The target was an HTH arsR-type domain-containing protein from a Candidatus Woesearchaeota archaeon.

Target sequence: MVKKVSIWLTLEPLLYSGPKHLAEISRELKKAHTTVRKQLAMFEKMGLVEKKKKGRQTFYRLKRIPLIIDYLTIIEKERLIRKCKKELVLKEIAQHLHSFHNPILVFGSAVNSIKKARDVDLLVVGKFNRREVEILERKLNLKFHVINVKSLKEINESLKKEITKKHLIIQGSEELIKWMIS

Starting nanobody, numbered sequentially along its chain: QVQLVESGGGLVQAGGSLRLSCTASGRTYRIYAMAWFRQAPGKERDRVSAIGIYVNRTWYHDSVKGRFTISRDNAKNTVYLQMNSLKPEDTAVYYCAARRSYDFDDPDGYDYWGQGTQVTVSS

Structure prediction before any mutation:
């Protein structure tokens, strides 16, 4: 079990959107302003976060550094582990899907809760065995809706924006993150 | 619950053109592909063309390639079929259809259907 929440998750509101004001970040994290300010100051000293002024307000954003993909990968992997800890059905899904070796992510309402969603939206890149998804559906009593593409370039901007805003990466983080930030 | 409403059918002389429209309403969130089918009297219903809603892909039956063009306007939830160089054998009832699964190459598994619009091509 993850005993403490990773400080990396403080950056979650800034992954693919920003700049954001401190109050907005604190609301998304459900943490006190003072705690979030201290953690953002630490990341600012590390060179990962910068302040930007718009009028009289101060906003935060992730810095565009050469290793940005590596840091985003850390954060995305922490998100997956945290959610699998909270929801064992998701852990079962993720473990099964790792055997595919494809880039895969969950999007749609299932990102927040598998139990409440009943349907799981998947994006799968490359060739995969659809029968393995059917087996998982029967085992877990869930419905999967798969968008399978040969290349991420096939996905239109509307779906790309939806996925970038709300997703859970199962595997293939580098390729998927590069696509989301491009 | 998705409703599909076609328009644009009619009578046209051979060599002429028509544009069919299909507007989707209701719970359209998971409509991943839409298609046009046609059925002439005494014949089976065949898929004429298909288009992905979230994926940039189209498909055409060989009998209409180069003459028909499928397109979409996501802001209006509308799919169009531009039919040029029409032939008498294009005469049929044209149906709009939509599906919730993304199996673009499979002509089966369309979940929602419109009422159909008549296209008649006179010689």
């Amino acid at each position: 079990m993850v005993k403490k929440v990773s400080i990396w998750l403080t950056l979650e509101p800034l992954l693919y959107s920003g700049p954001k004001h401190l109050a907005e970040i604190s609301r998304e994290l459900k943490k006190a302003h003072t705690t979030v300010r201290k953690q953002l100051a630490m990341f600012e000293k590390m060179g990962l976060v910068e302040k930007k002024k718009k009028g009289r307000q101060t906003f935060y954003r992730l810095k565009r550094i050469p290793l940005i993909i590596d840091y985003l990968t850390i954060i995305e992997k922490e998100r997956l582990i945290r959610k699998c800890k909270k929801e064992l059905v998701l852990k079962e899904i993720a473990q099964h899907l790792h055997s595919f070796h494809n880039p895969i992510l969950v999007f749609g309402s299932a990102v927040n809760s598998i139990k409440k969603a009943r349907d799981v939206d998947l994006l799968v890149v490359g060739k995969f065995n659809r029968r393995e998804v059917e087996i998982l559906e029967r085992k877990l009593n869930l419905k999967f809706h798969v968008i399978n593409v040969k290349s991420l370039k096939e996905i239109n901007e509307s779906l790309k924006k939806e996925i970038t805003k709300k997703h859970l990466i199962i595997q293939g983080s580098e390729e998927l993150i590069k696509w989301m930030i491009s | 619950q998705v409703q599909l409403v076609e328009s644009g059918g009619g009578l046209v002389q051979a060599g002429g053109s028509l544009r069919l429209s299909c507007t989707a309403s209701g719970r359209t969130y998971r409509i991943y592909a839409m298609a046009w089918f046609r059925q002439a009297p005494g014949k089976e219903r065949d898929r004429v063309s298909a288009i992905g809603i979230y994926v940039n892909r189209t498909w055409y039956h060989d009998s209409v390639k180069g003459r028909f063009t499928i397109s979409r306007d996501n802001a209006k939830n509308t799919v169009y079929l531009q039919m040029n160089s029409l032939k008498p054998e294009d005469t049929a009832v044209y149906y709009c259809a939509a599906r919730r699964s993304y199996d673009f190459d499979d002509p089966d598994g369309y979940d929602y259907w419109g009422q159909g619009t008549q296209v008649t091509v006179s010689s």

Every structure and outcome here came from a computer prediction, and none was confirmed by experiment.

The first mutant was N56D/R57K/R100T. In the binder's CDR2, N56 made a backbone hydrogen bond with target E154 and lay against target N156, while R57 had no steady partner. R100, in CDR3, only grazed target H145. The mutant was predicted to bind worse than the start. It could not be placed reliably on the target, so no single edit could be blamed.

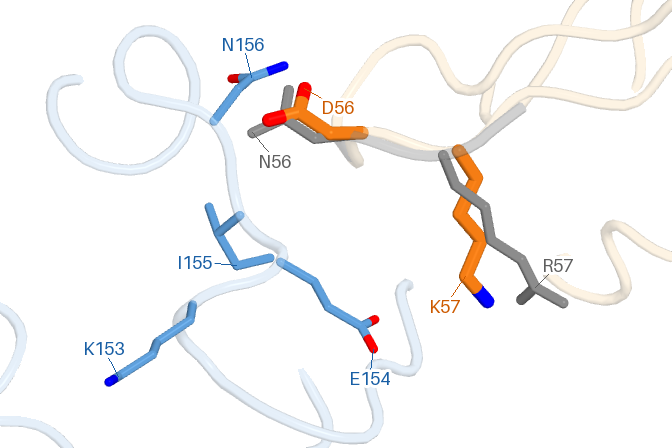
N56D and R57K are shown near target E154 and N156, with old side chains in gray, new ones in orange and target residues in blue. In every panel, a dashed line is a polar contact in that particular model; only those that persist from model to model count as bonds in the text.

Next came Y32T/Y54H/N56T. The binder's Y32, in CDR1, hydrogen-bonded to target D121 and rested on I147. Its Y54, in CDR2, paired backbones with target N156 and touched L159, and its N56 paired with target E154. This mutant ranked lower than the start, with an uncertain placement. Threonine may have been too short to replace the tyrosine at 32.

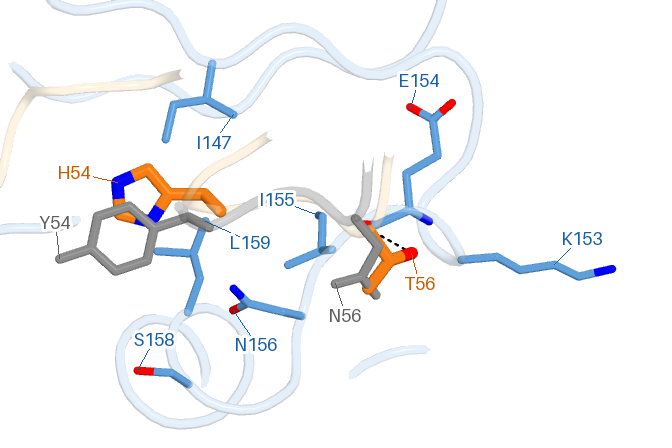
Y54H and N56T are shown with target E154, N156 and L159.

Y54I/N56R/Y102I changed the same two backbone-bonded CDR2 residues, along with Y102 in CDR3, which brushed target R130 and the strand from V146 to N148. Predicted affinity fell. No dependable complex emerged to explain why.

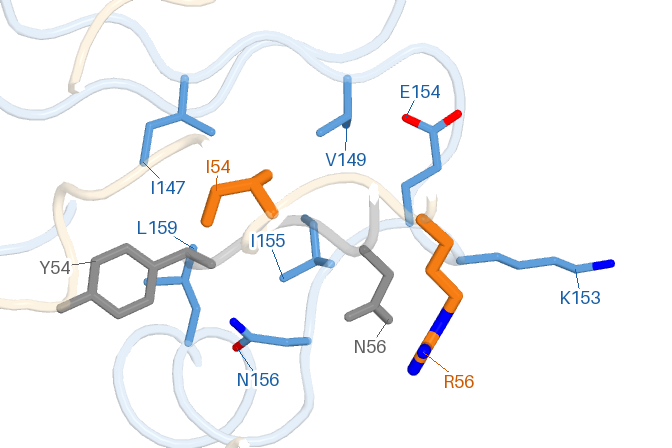
Y54I and N56R are shown near target V149, E154, N156 and L159.

Y54G/R100T removed the binder's ring beside target L159 and shortened the arginine that grazed target H145. The calculation disfavored the pair. The binding mode was unresolved, and either edit could have been responsible.

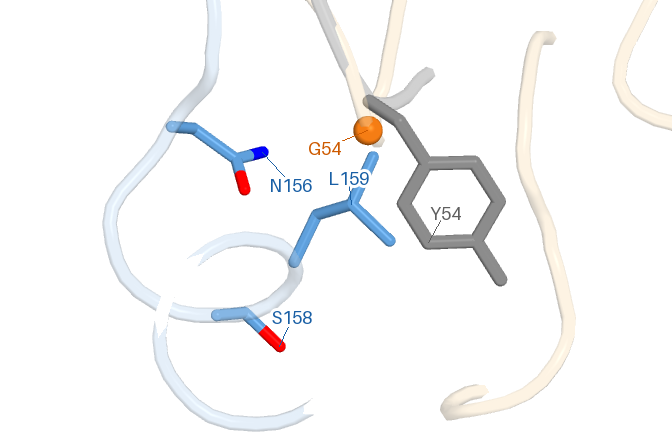
Y54G is shown beside target N156, S158 and L159.

Y54G/N56D/Y102F combined two earlier edits, at the residues paired with target N156 and E154, with removal of the hydroxyl from the loosely engaged Y102. It was predicted to bind far better and became the best design so far.

The binder's G54 and D56 kept their backbone bonds. F102 now formed backbone hydrogen bonds with target V146 and N148 and lay against I147 and V149. Elsewhere, binder Y32 gained contact with target F107 but lost its bond to D121. Binder R57 and R100 settled against target E154 and H145, and R30 drew back from target D119 and H145.

Phenylalanine plausibly suited the nonpolar side chains of the target's strand, letting CDR3 lie close enough to pair with it. Still, no edit was tested alone. Y54G and N56D had each ranked lower in mutants containing R100T, so their effect may have depended on their company.

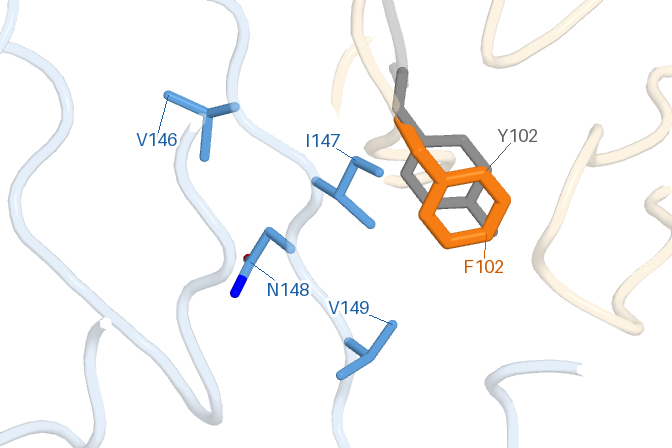
Y102F is shown along target V146, I147, N148 and V149.

On that new background, Y32K/V55H altered two hydrophobic contacts: binder Y32 against target F107 and I147, and binder V55, in CDR2, against target V149 and E154. The mutant ranked far lower and had no trustworthy pose. Charged or polar groups probably fitted these largely nonpolar spots poorly.

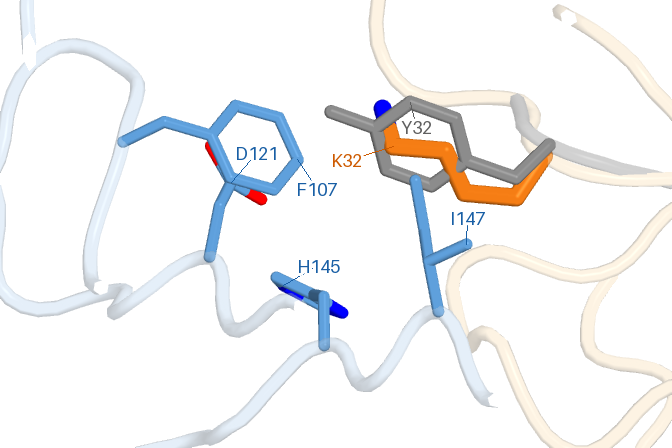
Y32K is shown with target F107, D121, H145 and I147, with the mutant laid onto the earlier design's pose.

In Y32F/R57L/R100S, the binder's Y32 again started against target F107 and I147. R57 had a salt bridge with target E154, and R100 touched target H145 and bonded to it through its own backbone. Predicted affinity dropped sharply, and the docking was uncertain. Leucine could not keep a salt bridge, which may have mattered, so this said little about the milder Y32F itself.

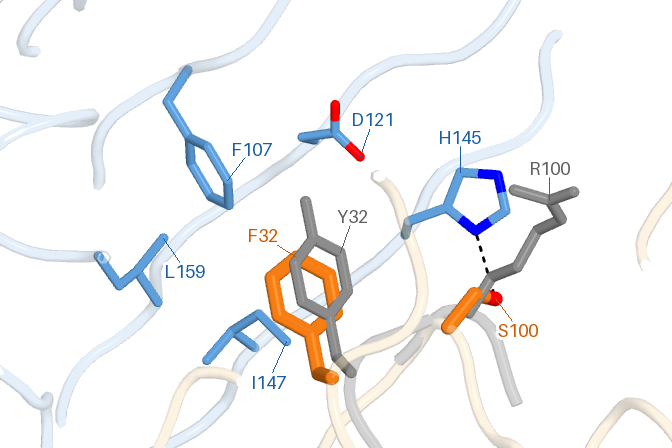
Y32F and R100S are shown near target F107, D121, H145 and I147.

R30N/G54W involved the CDR1 arginine, which hydrogen-bonded to target S109 and formed a salt bridge with D121, and the glycine paired with target N156. The calculation strongly disfavored it and found no reliable arrangement. Asparagine lacked arginine's charge and reach, a likely cost. Tryptophan might also have crowded CDR2, although a tyrosine had fitted there at the start.

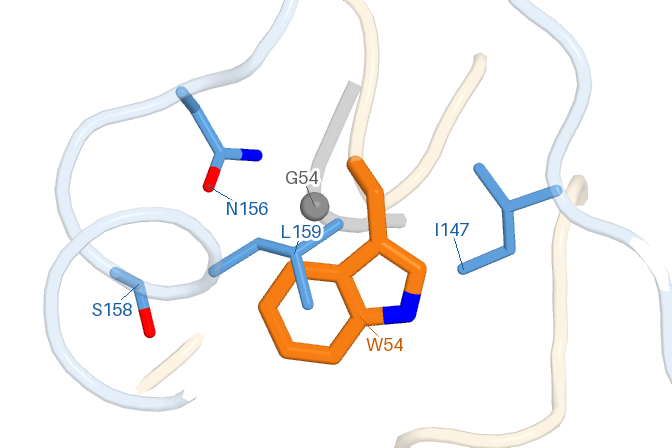
G54W is shown near target I147, N156, S158 and L159.

R30F/G54N/D106E revisited the binder's links to target S109, D121 and N156, and lengthened the CDR3 aspartate that touched target R130. It was predicted to bind much worse. Its placement was doubtful, but loss of the positive charge facing target D121 was again a plausible contributor.

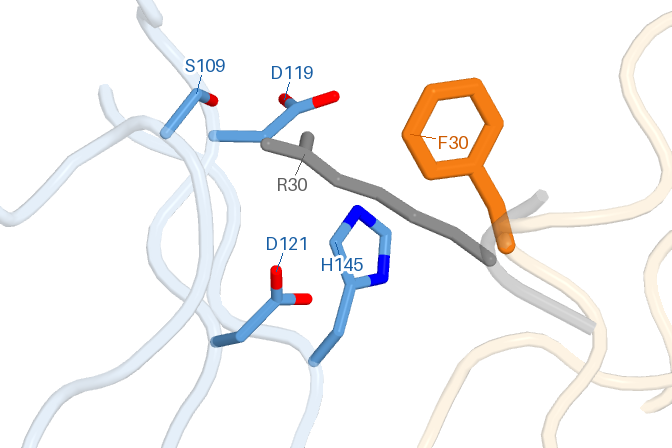
R30F is shown with target S109, D119, D121 and H145, with the mutant laid onto the earlier design's pose.

V55Y/S101W put large rings in place of two small binder residues: V55, against target V149 and E154, and S101, which skimmed target V146. The ranking fell a long way, and no convincing complex was found. There may have been too little room at one or both positions.

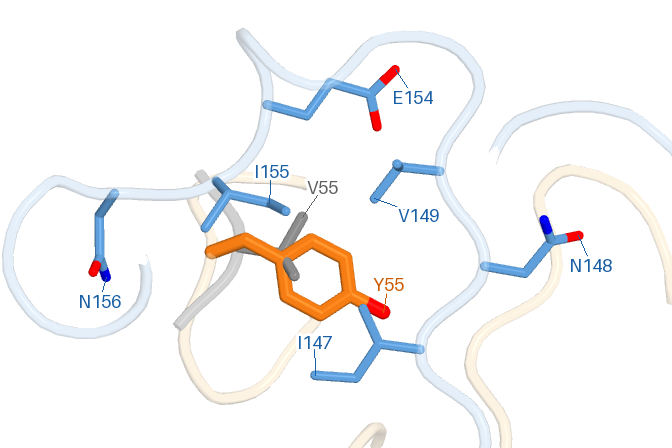
V55Y is shown near target V149, E154 and N156.

Y32V/F102E replaced the binder's ring over target F107 and I147 and the one lying along the target strand from V146 to V149. This pair was heavily disfavored. Without a credible pose the cause remained a guess, but valine would have covered less surface, and glutamate would have brought a charge next to hydrophobic side chains.

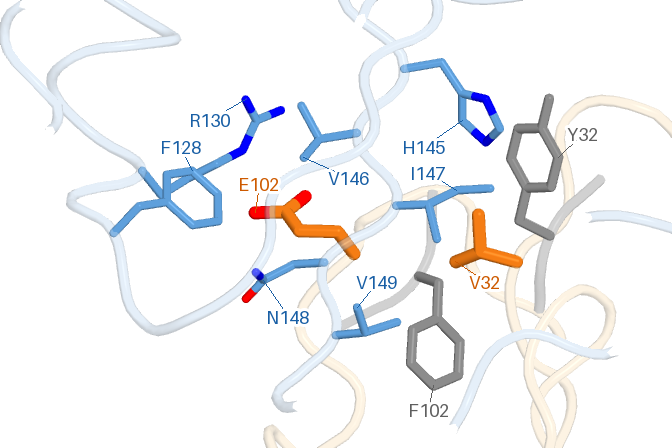
F102E and Y32V are shown near target H145, V146, I147, N148 and V149.

R30Q/Y32H/F102I changed those same rings, together with the arginine bonded to target S109 and D121. Predicted affinity fell steeply, and this time the contacts could be read. Binder Q30 had no steady partner, though H32 still touched target F107 and I147. I102 kept the backbone bond with target V146 and contact with I147, but lost N148 and V149. CDR2 also shifted, giving up some contact with target E154 and N156 while binder I53 gained a bond to N156. The missing salt bridge and shorter strand pairing probably both contributed.

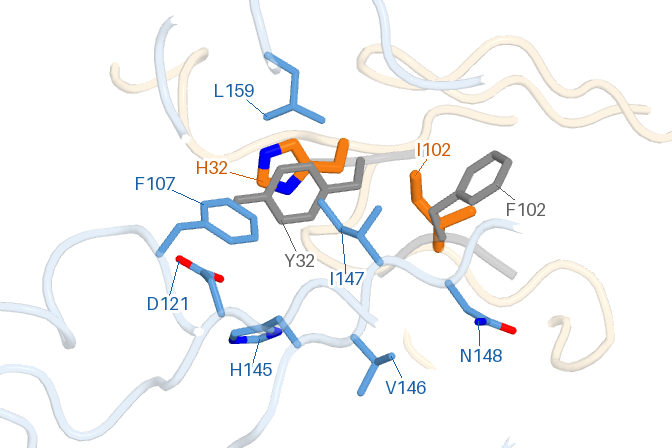
F102I and Y32H are shown with target F107, D121, V146, I147 and N148.

R100Q/D103Y made two edits in CDR3, where R100 engaged target H145 and D103 formed a salt bridge with target R130. The mutant ranked higher and became the best design so far.

Binder Q100 kept both the backbone bond and the contact with target H145. Y103 gave up the salt bridge but spread across target F128, R130, V146 and N148. Binder R30 regained target D119 and H145, and Y32 recovered its bond to target D121, while R57 and F102 lost packing against target E154 and I147, respectively. The broad aromatic contact probably outweighed the lost charge pair, although the two edits were never separated.

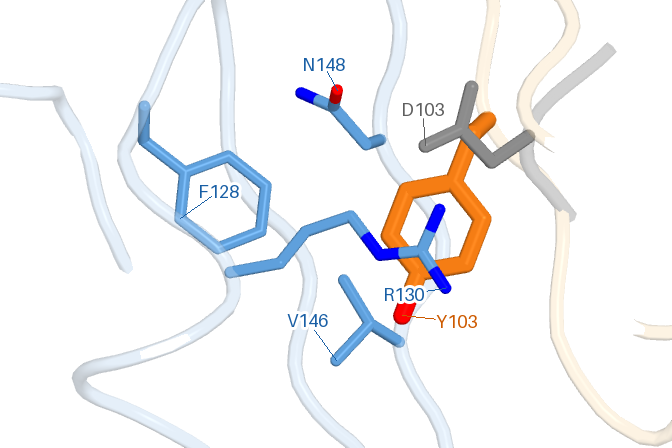
D103Y is shown among target F128, R130, V146 and N148.

With both edits carried forward, R30N/Y32I addressed CDR1. The binder's R30 now had salt bridges with target D119 and D121, and Y32 bonded to target D121 while covering F107 and I147. The mutant was predicted to bind far worse, and its position could not be pinned down. Removing both the positive charge and the hydroxyl likely left the target's acidic patch without good partners.

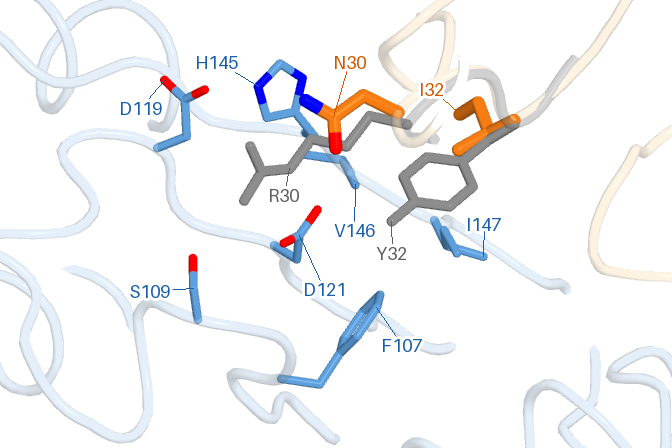
R30N and Y32I are shown with target F107, S109, D119, D121 and I147, with the mutant laid onto the earlier design's pose.

Y32R/R57P/Y103E changed that same CDR1 tyrosine, the arginine paired with target E154, and the ring against target F128, R130, V146 and N148. It ranked much lower, with no dependable pose. The new charges might have paired with target D121 and R130, but two aromatic surfaces were gone, and proline could have distorted CDR2.

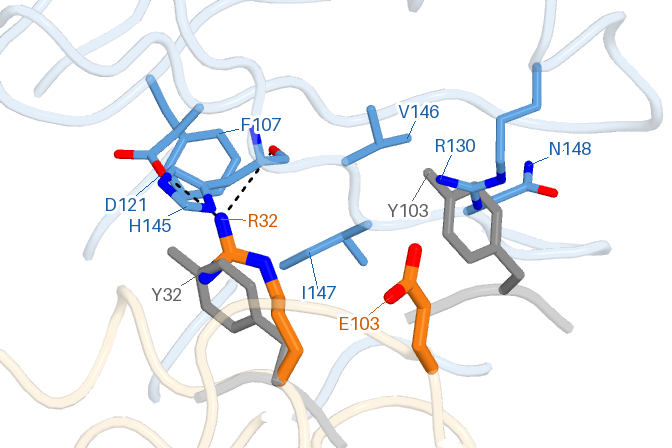
Y32R and Y103E are shown near target F107, D121, R130, V146, I147 and N148.

In S101G/D108S, the binder's S101 had been touching target V146 and hydrogen-bonding to its backbone, while D108, also in CDR3, had no steady partner. Predicted affinity fell. G101 made only faint contact with target V146. Binder S108 gained a hydrogen bond to target R130, and F102 regained target I147. However, binder Y32 and Q100 lost their bonds to target D121 and H145, and F104 lost contact with target K127. The serine at 101 may have helped hold CDR3 in register along the strand.

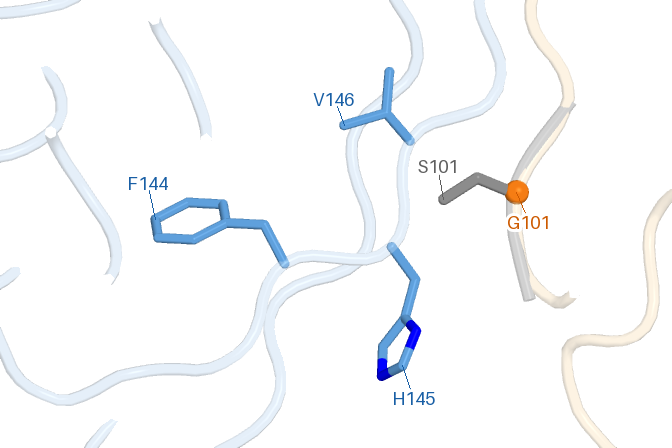
S101G is shown beside target F144, H145 and V146.

The best design overall was therefore Y54G/N56D/R100Q/Y102F/D103Y. It ranked far higher than the start and had a confidently predicted interface.

Its sequence: QVQLVESGGGLVQAGGSLRLSCTASGRTYRIYAMAWFRQAPGKERDRVSAIGIGVDRTWYHDSVKGRFTISRDNAKNTVYLQMNSLKPEDTAVYYCAARQSFYFDDPDGYDYWGQGTQVTVSS

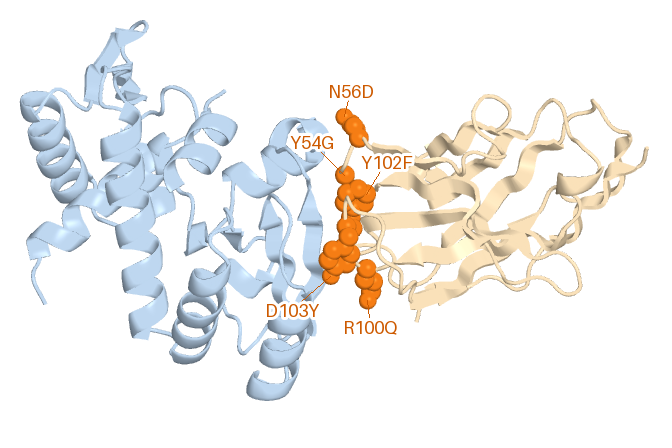
The whole final complex is shown with the target in pale blue, the binder in pale orange and the side chains that differ from the start as orange spheres.

Taken together, the predictions favored a CDR3 running along the target's strand from H145 to V149. Glutamine fitted at binder position 100, followed by a small hydrogen-bonding serine at 101 and three aromatic residues. F102 paired backbones with target V146 and N148, Y103 covered target F128 and R130, and F104 bonded to target N148 while touching G126, K127, V149 and K150.

In CDR1, they favored a long, positive R30 facing target D119 and D121, and Y32, with a ring for target F107 and I147 and a hydroxyl for D121. In CDR2, they favored G54 and D56 pairing backbones with target N156 and E154, a compact V55 against target V149, and R57 opposite target E154.

The calculation disfavored mutants that removed the charge at binder position 30 or 57, replaced the tyrosine at 32, put bulky rings at 55 or 101, or swapped the rings at 102 and 103 for nonaromatic side chains. Because every mutant carried several edits, each of these preferences remained an inference.